The starting design is a 126-residue nanobody set against osmotin, a thaumatin-like protein from Pleosporales. Its three CDR loops cover a patch of the target's strands and the loops beside them, with CDR1 and CDR3 making most of the contact.

Target: MFSRGFFGAVALQSLIASALAGQAIINNHCGYDVTVLSTATNAQTTLNAGGTHTEPLSGQASLKIAKDPSLLWAHGITQFEYSVTNTLWYDISLIDCANGQDGSGCPGHDGGIKLEASGGNCKVAHCPANAYCPEQAYWVWNDDKATKSCEDGQAGGDVTMTLCSGGGQKRSVAGRIAY

Starting nanobody: QVQLQESGGGLVQAGGSLTLSCAVSGLTFDFYIIGWFRQAPGKEREFVAAIDGGVGTTYYTDSVKGRFTISRDNAKNTVFLQMNSLKPEDTAVYYCAARRFSYRFDPYYPESYAYWGQGTQVTVSS

In silico complex, binder last:
Amino acid sequence: MFSRGFFGAVALQSLIASALAGQAIINNHCGYDVTVLSTATNAQTTLNAGGTHTEPLSGQASLKIAKDPSLLWAHGITQFEYSVTNTLWYDISLIDCANGQDGSGCPGHDGGIKLEASGGNCKVAHCPANAYCPEQAYWVWNDDKATKSCEDGQAGGDVTMTLCSGGGQKRSVAGRIAY
Amino acid sequence: QVQLQESGGGLVQAGGSLTLSCAVSGLTFDFYIIGWFRQAPGKEREFVAAIDGGVGTTYYTDSVKGRFTISRDNAKNTVFLQMNSLKPEDTAVYYCAARRFSYRFDPYYPESYAYWGQGTQVTVSS
Repeated sequence: MFSRGFFGAVALQSLIASALAGQAIINNHCGYDVTVLSTATNAQTTLNAGGTHTEPLSGQASLKIAKDPSLLWAHGITQFEYSVTNTLWYDISLIDCANGQDGSGCPGHDGGIKLEASGGNCKVAHCPANAYCPEQAYWVWNDDKATKSCEDGQAGGDVTMTLCSGGGQKRSVAGRIAY
Repeated sequence: QVQLQESGGGLVQAGGSLTLSCAVSGLTFDFYIIGWFRQAPGKEREFVAAIDGGVGTTYYTDSVKGRFTISRDNAKNTVFLQMNSLKPEDTAVYYCAARRFSYRFDPYYPESYAYWGQGTQVTVSS
């Protein structure tokens, strides 16, 4: 009989330590719930307002974020895209939710969206609330300045998206700009 | 600017081989699927093969499986289509194209591709 419990625990601990070198994280700071579908895990989960979603970084994935599960394969998703093949590449994509320069259909855009890596020289993507931000997020195919990386010192840490991250321009109440 | 430049087309005898190349610039290769399409005279443009520039997943239409091989060289941002056992029915203009890996439409549909090359002629004589 294999002593799988003891050997498995040791091997699992070593594998967990290696896998925890990098996580994909979504913080939902919005006042509403979202549904997250990960192409890495093929899992669909509810991410409540104020909640956090965490999964291991895979070789390449999109975490598709919708206000309603029926939108996951339609127009109305914010995407957290990353690849860890040769270099850690990551971006915010609004291609499947934006209408021209209007991001109102994009979960998290009403409060701003931030995407950052915890490694070395890692560029931050931050689309301010309600802003048209083609250097910070993909709105159309050729917004390639929106792709970020850890250029020197290859990141080994987490990649974190924050929905409704704050900052930027908010919709006016009674015609006044909030900031 | 995104550019796709095909090369390697030409005239070849039936049963012969040809290698097409697609040099890609102006995009982050890891986030794109690079596909090959072909169009014969009087026919619709059709999917041939594609490769994910990041993870290397490959896609083939049934009529070319076992004869064609798609590959990539990420250091050169280049995709190759090795075409073996060529038939006269393979005669067409071959186009390379690029799309986001995460786009919701399947990579078999030409409408899912945002960027297109100019095409290279492949002619297979009997």

Residues are numbered sequentially along each chain, without an antibody scheme. In CDR1, the binder's Phe31 lies on the target strands around Tyr82 and Trp89, while CDR2 meets target Gln60. In CDR3, Arg100 pairs with the target's Glu81 and Asp91, and Arg104 with its Asp96. All structures and effects described here come from computation, and none was measured experimentally. Each design is compared with the best so far, called the reference.

The first design combines S102N and Y103F in CDR3. Ser102 hydrogen-bonds to target Glu81 and, through its backbone, to Lys64, while Tyr103 rests on the target's Ile95, Asp96 and Trp141. Predicted binding is greatly reduced, and no reliable bound arrangement emerges. Asparagine may be too large for the serine's place, though the missing tyrosine hydroxyl could also matter.

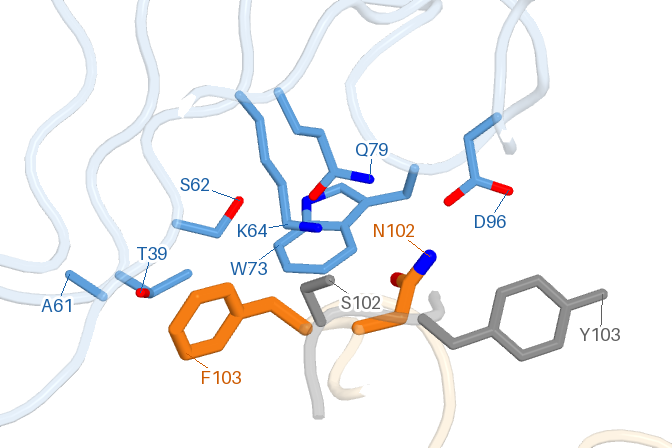
S102N and Y103F laid onto the earlier pose, with old side chains gray, new ones orange, and target residues including Ser62, Lys64 and Asp96 blue. Here and below, any dashes link polar atoms that lie close in one sampled model; the text counts only contacts that most of the models share.

Next come T28N, R100Y and Y115I. Thr28 in CDR1 touches target Trp89 and Thr147, and Tyr115 in CDR3 touches target Asn142. Besides its salt bridges, Arg100 contacts the target's Tyr138 and Trp141. This is a far poorer predicted binder, with no dependable placement on the target. Tyrosine cannot replace arginine's charge beside the target's acids, a plausible cause that these combined swaps do not isolate.

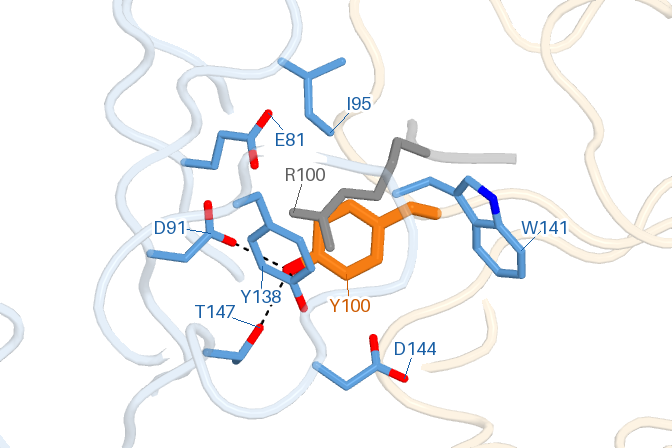
R100Y among target Glu81, Asp91, Tyr138 and Trp141.

Y32N and A114W both sit by the target's Trp141. Tyr32 in CDR1 hydrogen-bonds to that residue's backbone and to target Asp144, and Ala114 in CDR3 leans on the tryptophan. The pair is predicted to weaken binding severely, leaving the complex uncertain. Asparagine may fall short of the tyrosine's partners, or the new tryptophan may crowd the site.

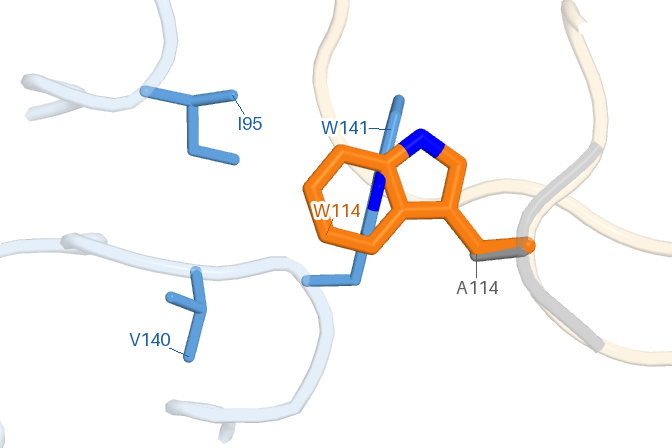
A114W laid onto the earlier pose, near target Ile95, Val140 and Trp141.

Another design makes T28K, R100N and F101R. Thr28 sits on target Trp89, Arg100 holds its salt bridges, and Phe101 covers the target's Gln60, Ala61, Ser62 and Glu81. Predicted binding drops sharply, and the nanobody has no convincing position. An arginine one place along evidently does not rescue this combination, perhaps because both the charge pairing and the aromatic packing are disturbed.

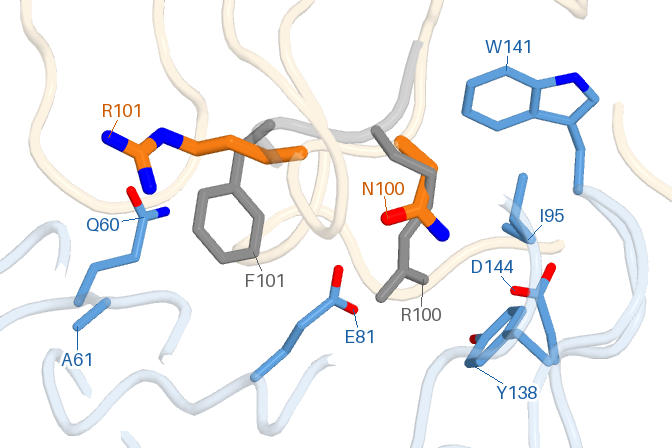
R100N and F101R laid onto the earlier pose, with target Gln60, Ala61, Glu81 and Tyr138.

F31M and A114F change the packing in CDR1 and CDR3. Phe31 touches the target's Glu81, Tyr82, Ser83, Trp89, Tyr90 and Thr147, while Ala114 offers just a methyl side chain to target Trp141. Predicted binding is improved, and both swaps enter the reference. Met31 keeps the strand contacts except target Tyr90 and also lets go of Thr147. Phe114 lies against target Trp141 as the binder's Arg100 and Tyr103 leave it, and Tyr115 gains a hydrogen bond to target Asp144. A ring probably covers the tryptophan better, and flexible methionine may settle more easily on the strands, but neither swap can be credited alone.

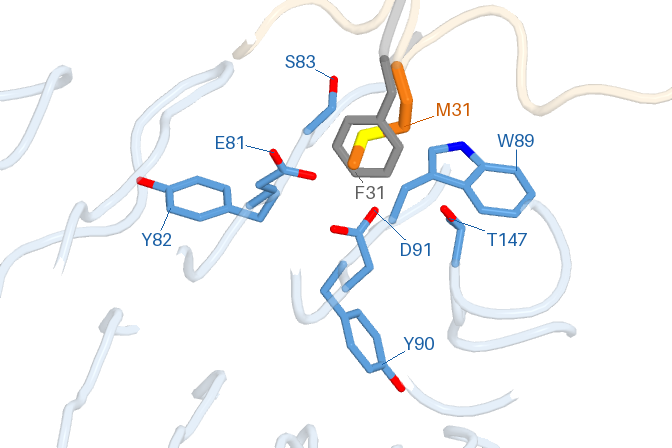
F31M against target Glu81, Tyr82, Ser83 and Trp89.

On that background come D52I and R100G. Asp52 in CDR2 hydrogen-bonds to target Gln60, and Arg100 still engages the target's Glu81, Asp91 and Tyr138. The result is a much poorer predicted binder that cannot be placed reliably. Neither replacement can make those polar side-chain interactions, and glycine may also loosen CDR3.

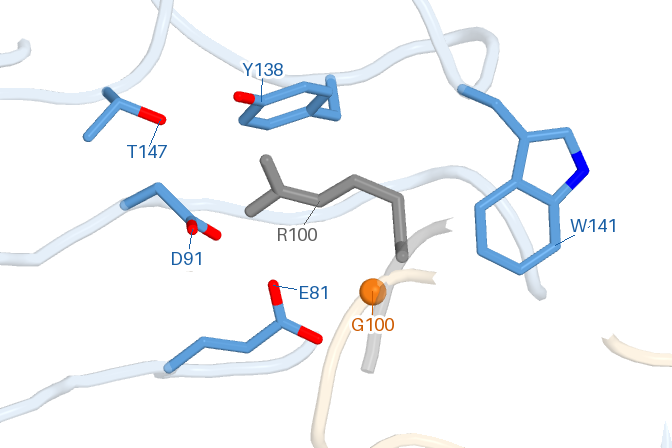
R100G beside target Glu81, Asp91 and Tyr138.

D30E, V55L and Y109E span all three loops. Asp30 hydrogen-bonds to target Thr85 and, through its backbone, to Gln60 and Ser83. Val55 touches target Gly59 and Gln60, whereas Tyr109 has no lasting contact. Together the swaps are predicted to strengthen binding, and all are carried forward. Glu30 keeps the backbone bonds and the packing on target Thr85 and Trp89 but loses the Thr85 hydrogen bond. Leu55 has valine's partners, and Glu109 stays off the interface. Leucine may fill its spot better, but the contacts do not clearly explain the gain.

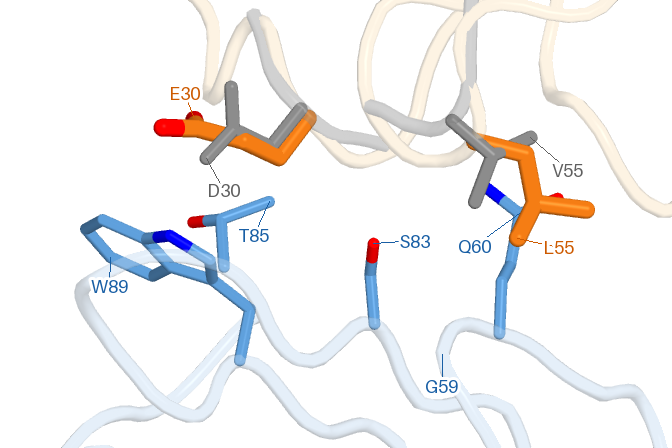
D30E and V55L with target Gly59, Gln60, Ser83, Thr85 and Trp89.

The next swaps are M31R, S102G and Y103I. Met31 lies on the target's strands, Ser102 bonds to target Lys64 and Glu81, and Tyr103 now only grazes target Ile95 and Asp96. Predicted binding is much reduced, with no trustworthy complex to inspect. Burying a charge in methionine's place could be costly, and glycine removes the serine hydroxyl.

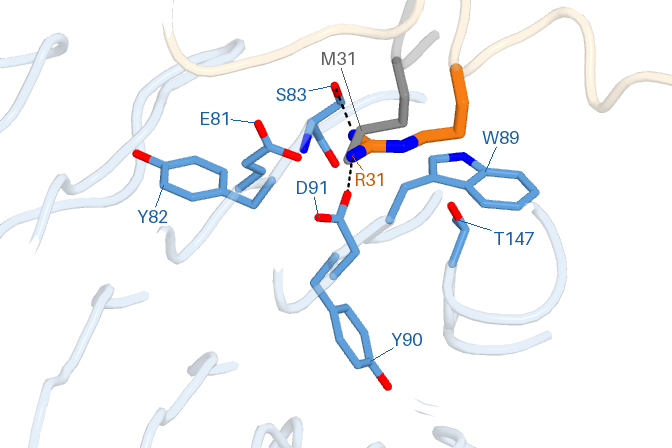
M31R near target Glu81, Tyr82, Ser83 and Trp89.

G54Q is paired with R104I. Gly54 in CDR2 brushes the target's Gln60, Ser83 and Thr85, while Arg104 lies along target Trp73 and Ala74 and pairs with Asp96. These swaps are predicted to weaken binding greatly, and the bound position becomes unclear. Isoleucine has neither arginine's reach nor its charge, though glutamine might also fit badly where glycine was.

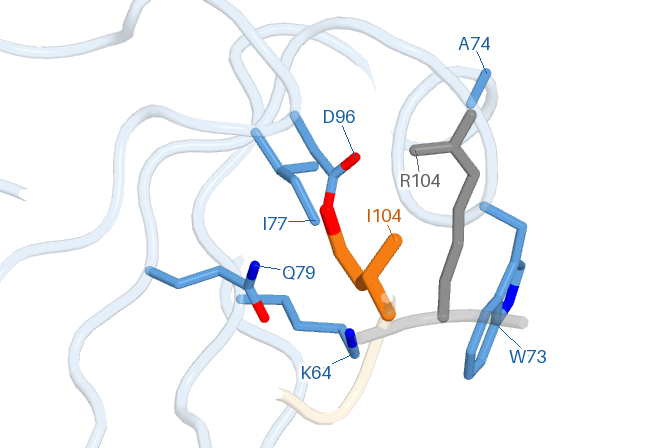
R104I with target Lys64, Trp73, Ala74 and Asp96.

R100M, S102E and Y115N all fall in CDR3. Arg100 and Ser102 share target Glu81 as a partner, and Tyr115 contacts target Trp141 and Asp144. This design is a far poorer predicted binder. Met100 still touches target Tyr138 but makes no salt bridge, and Asn115 stays on target Trp141 without bonding to Asp144. Glu102 gains a salt bridge to target Lys64 while losing Glu81. The likely trouble is that an acidic patch now faces a negative charge and has lost its positive partner.

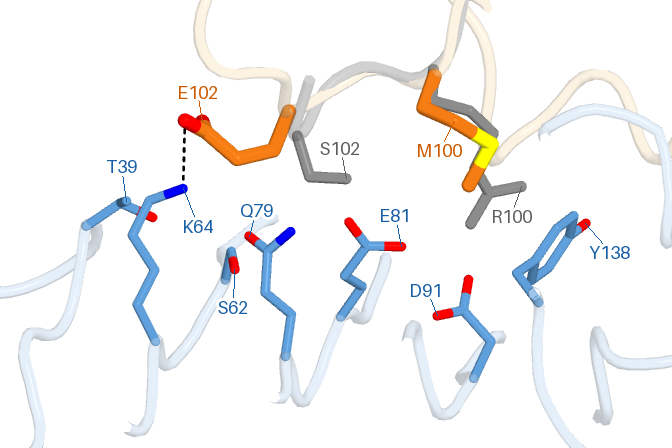
R100M and S102E among target Lys64, Glu81, Asp91 and Tyr138.

E30D, L55A and F114A each shorten a side chain. Glu30 rests on target Thr85 and Trp89, Leu55 on target Gly59 and Gln60, and Phe114 on target Trp141. Predicted binding falls steeply. Asp30 adds hydrogen bonds to the residues it rests on, and Ala114 touches target Trp141 and Asn142. Ala55, however, loses steady contact, and the binder's Asp52 no longer bonds to target Gln60. The added hydrogen bonds seem unable to make up for the smaller nonpolar surfaces.

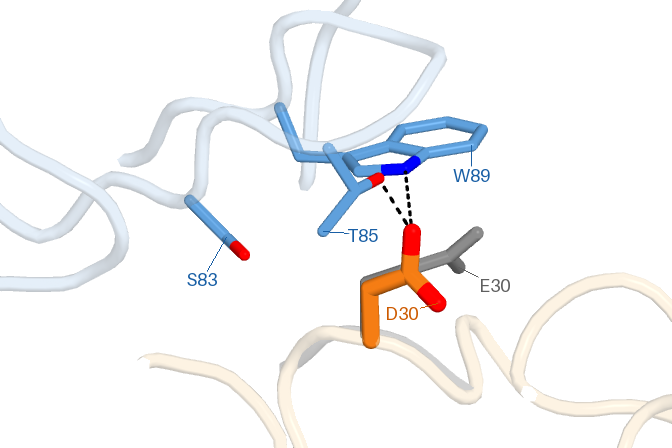
E30D beside target Ser83, Thr85 and Trp89.

With T28H and F101N, the contacts at stake are Thr28's with target Trp89 and Thr147, and Phe101's with target Gln60, Ala61 and Glu81. Predicted binding is greatly reduced, and no credible docking results. Small, polar asparagine probably cannot cover the strands as the ring does, although histidine may share the blame.

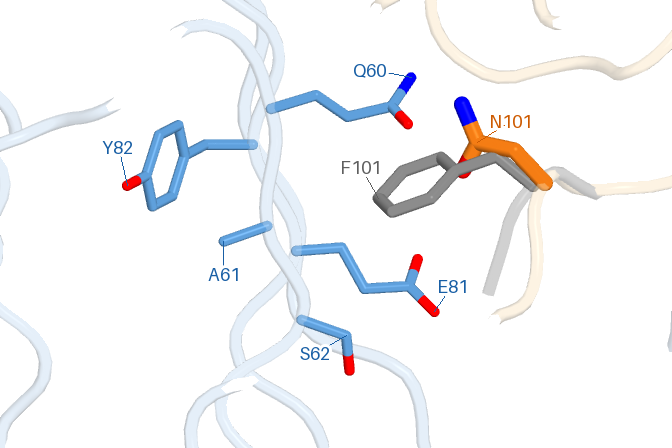
F101N laid onto the earlier pose, by target Gln60, Ala61 and Glu81.

Y32K, S102A and Y115E each remove a hydroxyl. Both tyrosines hydrogen-bond to target Asp144, and the serine to target Glu81 and Lys64. This is a poorer predicted binder, though the loss is milder than the earlier ones. Lys32 forms a salt bridge with target Asp144, while Ala102 and Glu115 keep their packing but lose their hydrogen bonds. The binder's Arg104 also loses its salt bridge to target Asp96. The new charge pair apparently offsets too little of this.

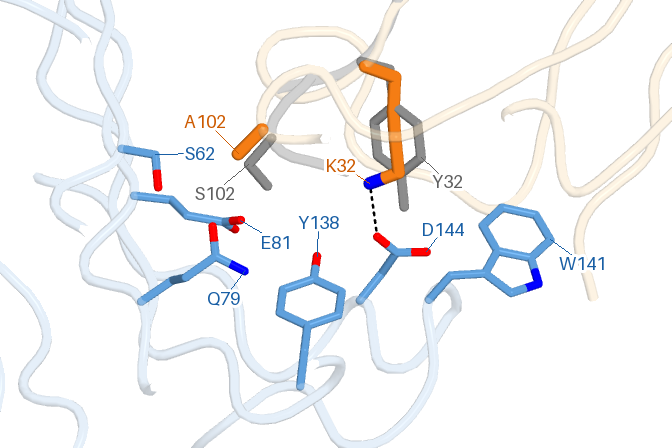
Y32K and S102A with target Glu81, Tyr138, Trp141 and Asp144.

Then come F101Y, R104T and F114W. Phe101 lies over target Gln60, Ala61 and Glu81, Arg104 reaches target Trp73, Ala74 and Asp96, and Phe114 meets target Trp141. The set is predicted to weaken binding by a wide margin. Tyr101 adds hydrogen bonds to the backbone of target Ala61 and Tyr82, and Trp114 extends to target Ile95, but Thr104 only skims the surface. Since the aromatic swaps gain contacts, losing the arginine is the likeliest cause.

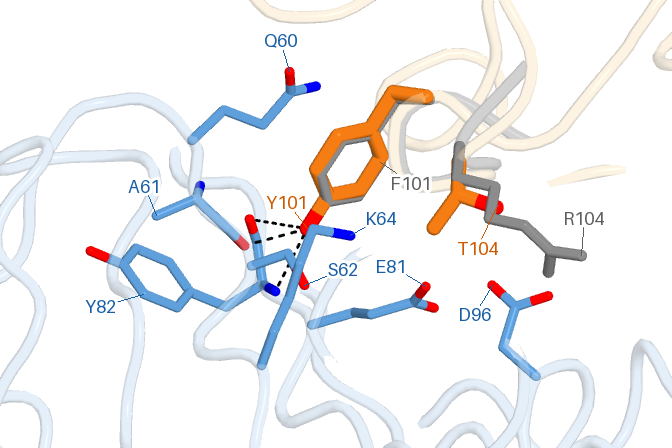
F101Y and R104T near target Ala61, Lys64, Tyr82 and Asp96.

Another design brings together E30D, M31R and S102G. Glu30 and Met31 sit around target Ser83 and Trp89, and Ser102 bonds to target Lys64 and Glu81. Predicted binding is far lower, without a well-defined complex. M31R and S102G again appear together, so a buried charge and a lost hydroxyl remain equally possible explanations.

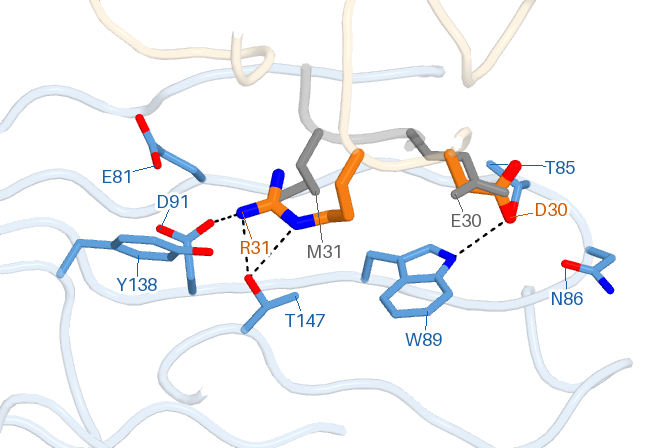
E30D and M31R with target Glu81, Thr85, Trp89 and Asp91.

F105D, D106G and Y108E alter a stretch of CDR3 where none of the old residues keeps contact with the target. The design is a better predicted binder and becomes the reference. The new residues make no steady contact either, so direct interactions do not explain the gain. A change in the loop's shape or charge is one possibility.

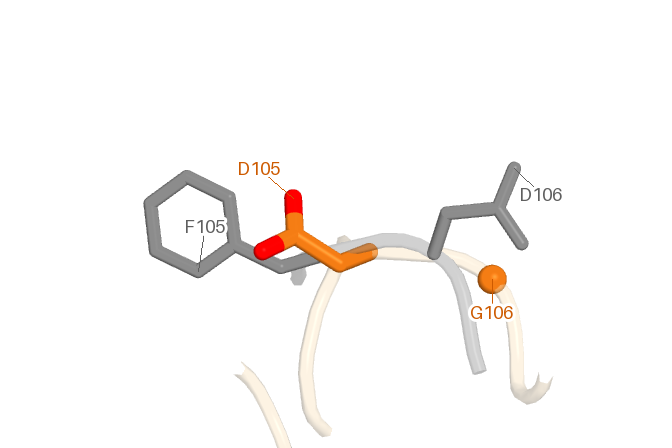
F105D and D106G, with no target residue near enough to be drawn.

That last design is the best overall and a far better predicted binder than the start. It carries D30E, F31M, V55L, F105D, D106G, Y108E, Y109E and A114F.

Final nanobody: QVQLQESGGGLVQAGGSLTLSCAVSGLTFEMYIIGWFRQAPGKEREFVAAIDGGLGTTYYTDSVKGRFTISRDNAKNTVFLQMNSLKPEDTAVYYCAARRFSYRDGPEEPESYFYWGQGTQVTVSS

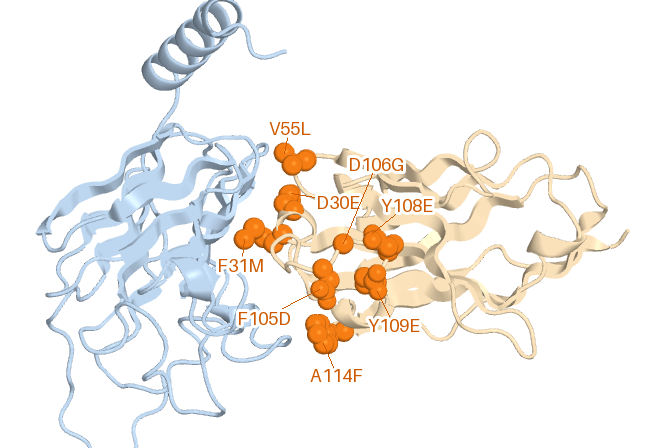
The whole final complex, with the target pale blue, the binder pale orange, and side chains that differ from the start as orange spheres.

The predictions favor a binder that keeps its CDR3 core: Arg100 for the target's Glu81 and Asp91, an aromatic ring at 101 over the strands, a small hydrogen-bonding Ser102, and Arg104 for target Trp73 and Asp96. The best design also retains Thr28 on target Trp89, Asp52 at target Gln60, and Tyr32 and Tyr115 at target Asp144.

Around that core, they favor Glu30 and nonpolar Met31 on the strands, Leu55 by target Gly59 and Gln60, and Phe114 on target Trp141. Acidic side chains are accommodated at binder positions 105, 108 and 109, off the interface. Because the swaps always come in groups, each single-position preference is an inference. With that caution, the predictions argue against removing either arginine, putting a charge at 31, replacing Ser102, trading the ring at 101 for a polar side chain, or shrinking 55 and 114.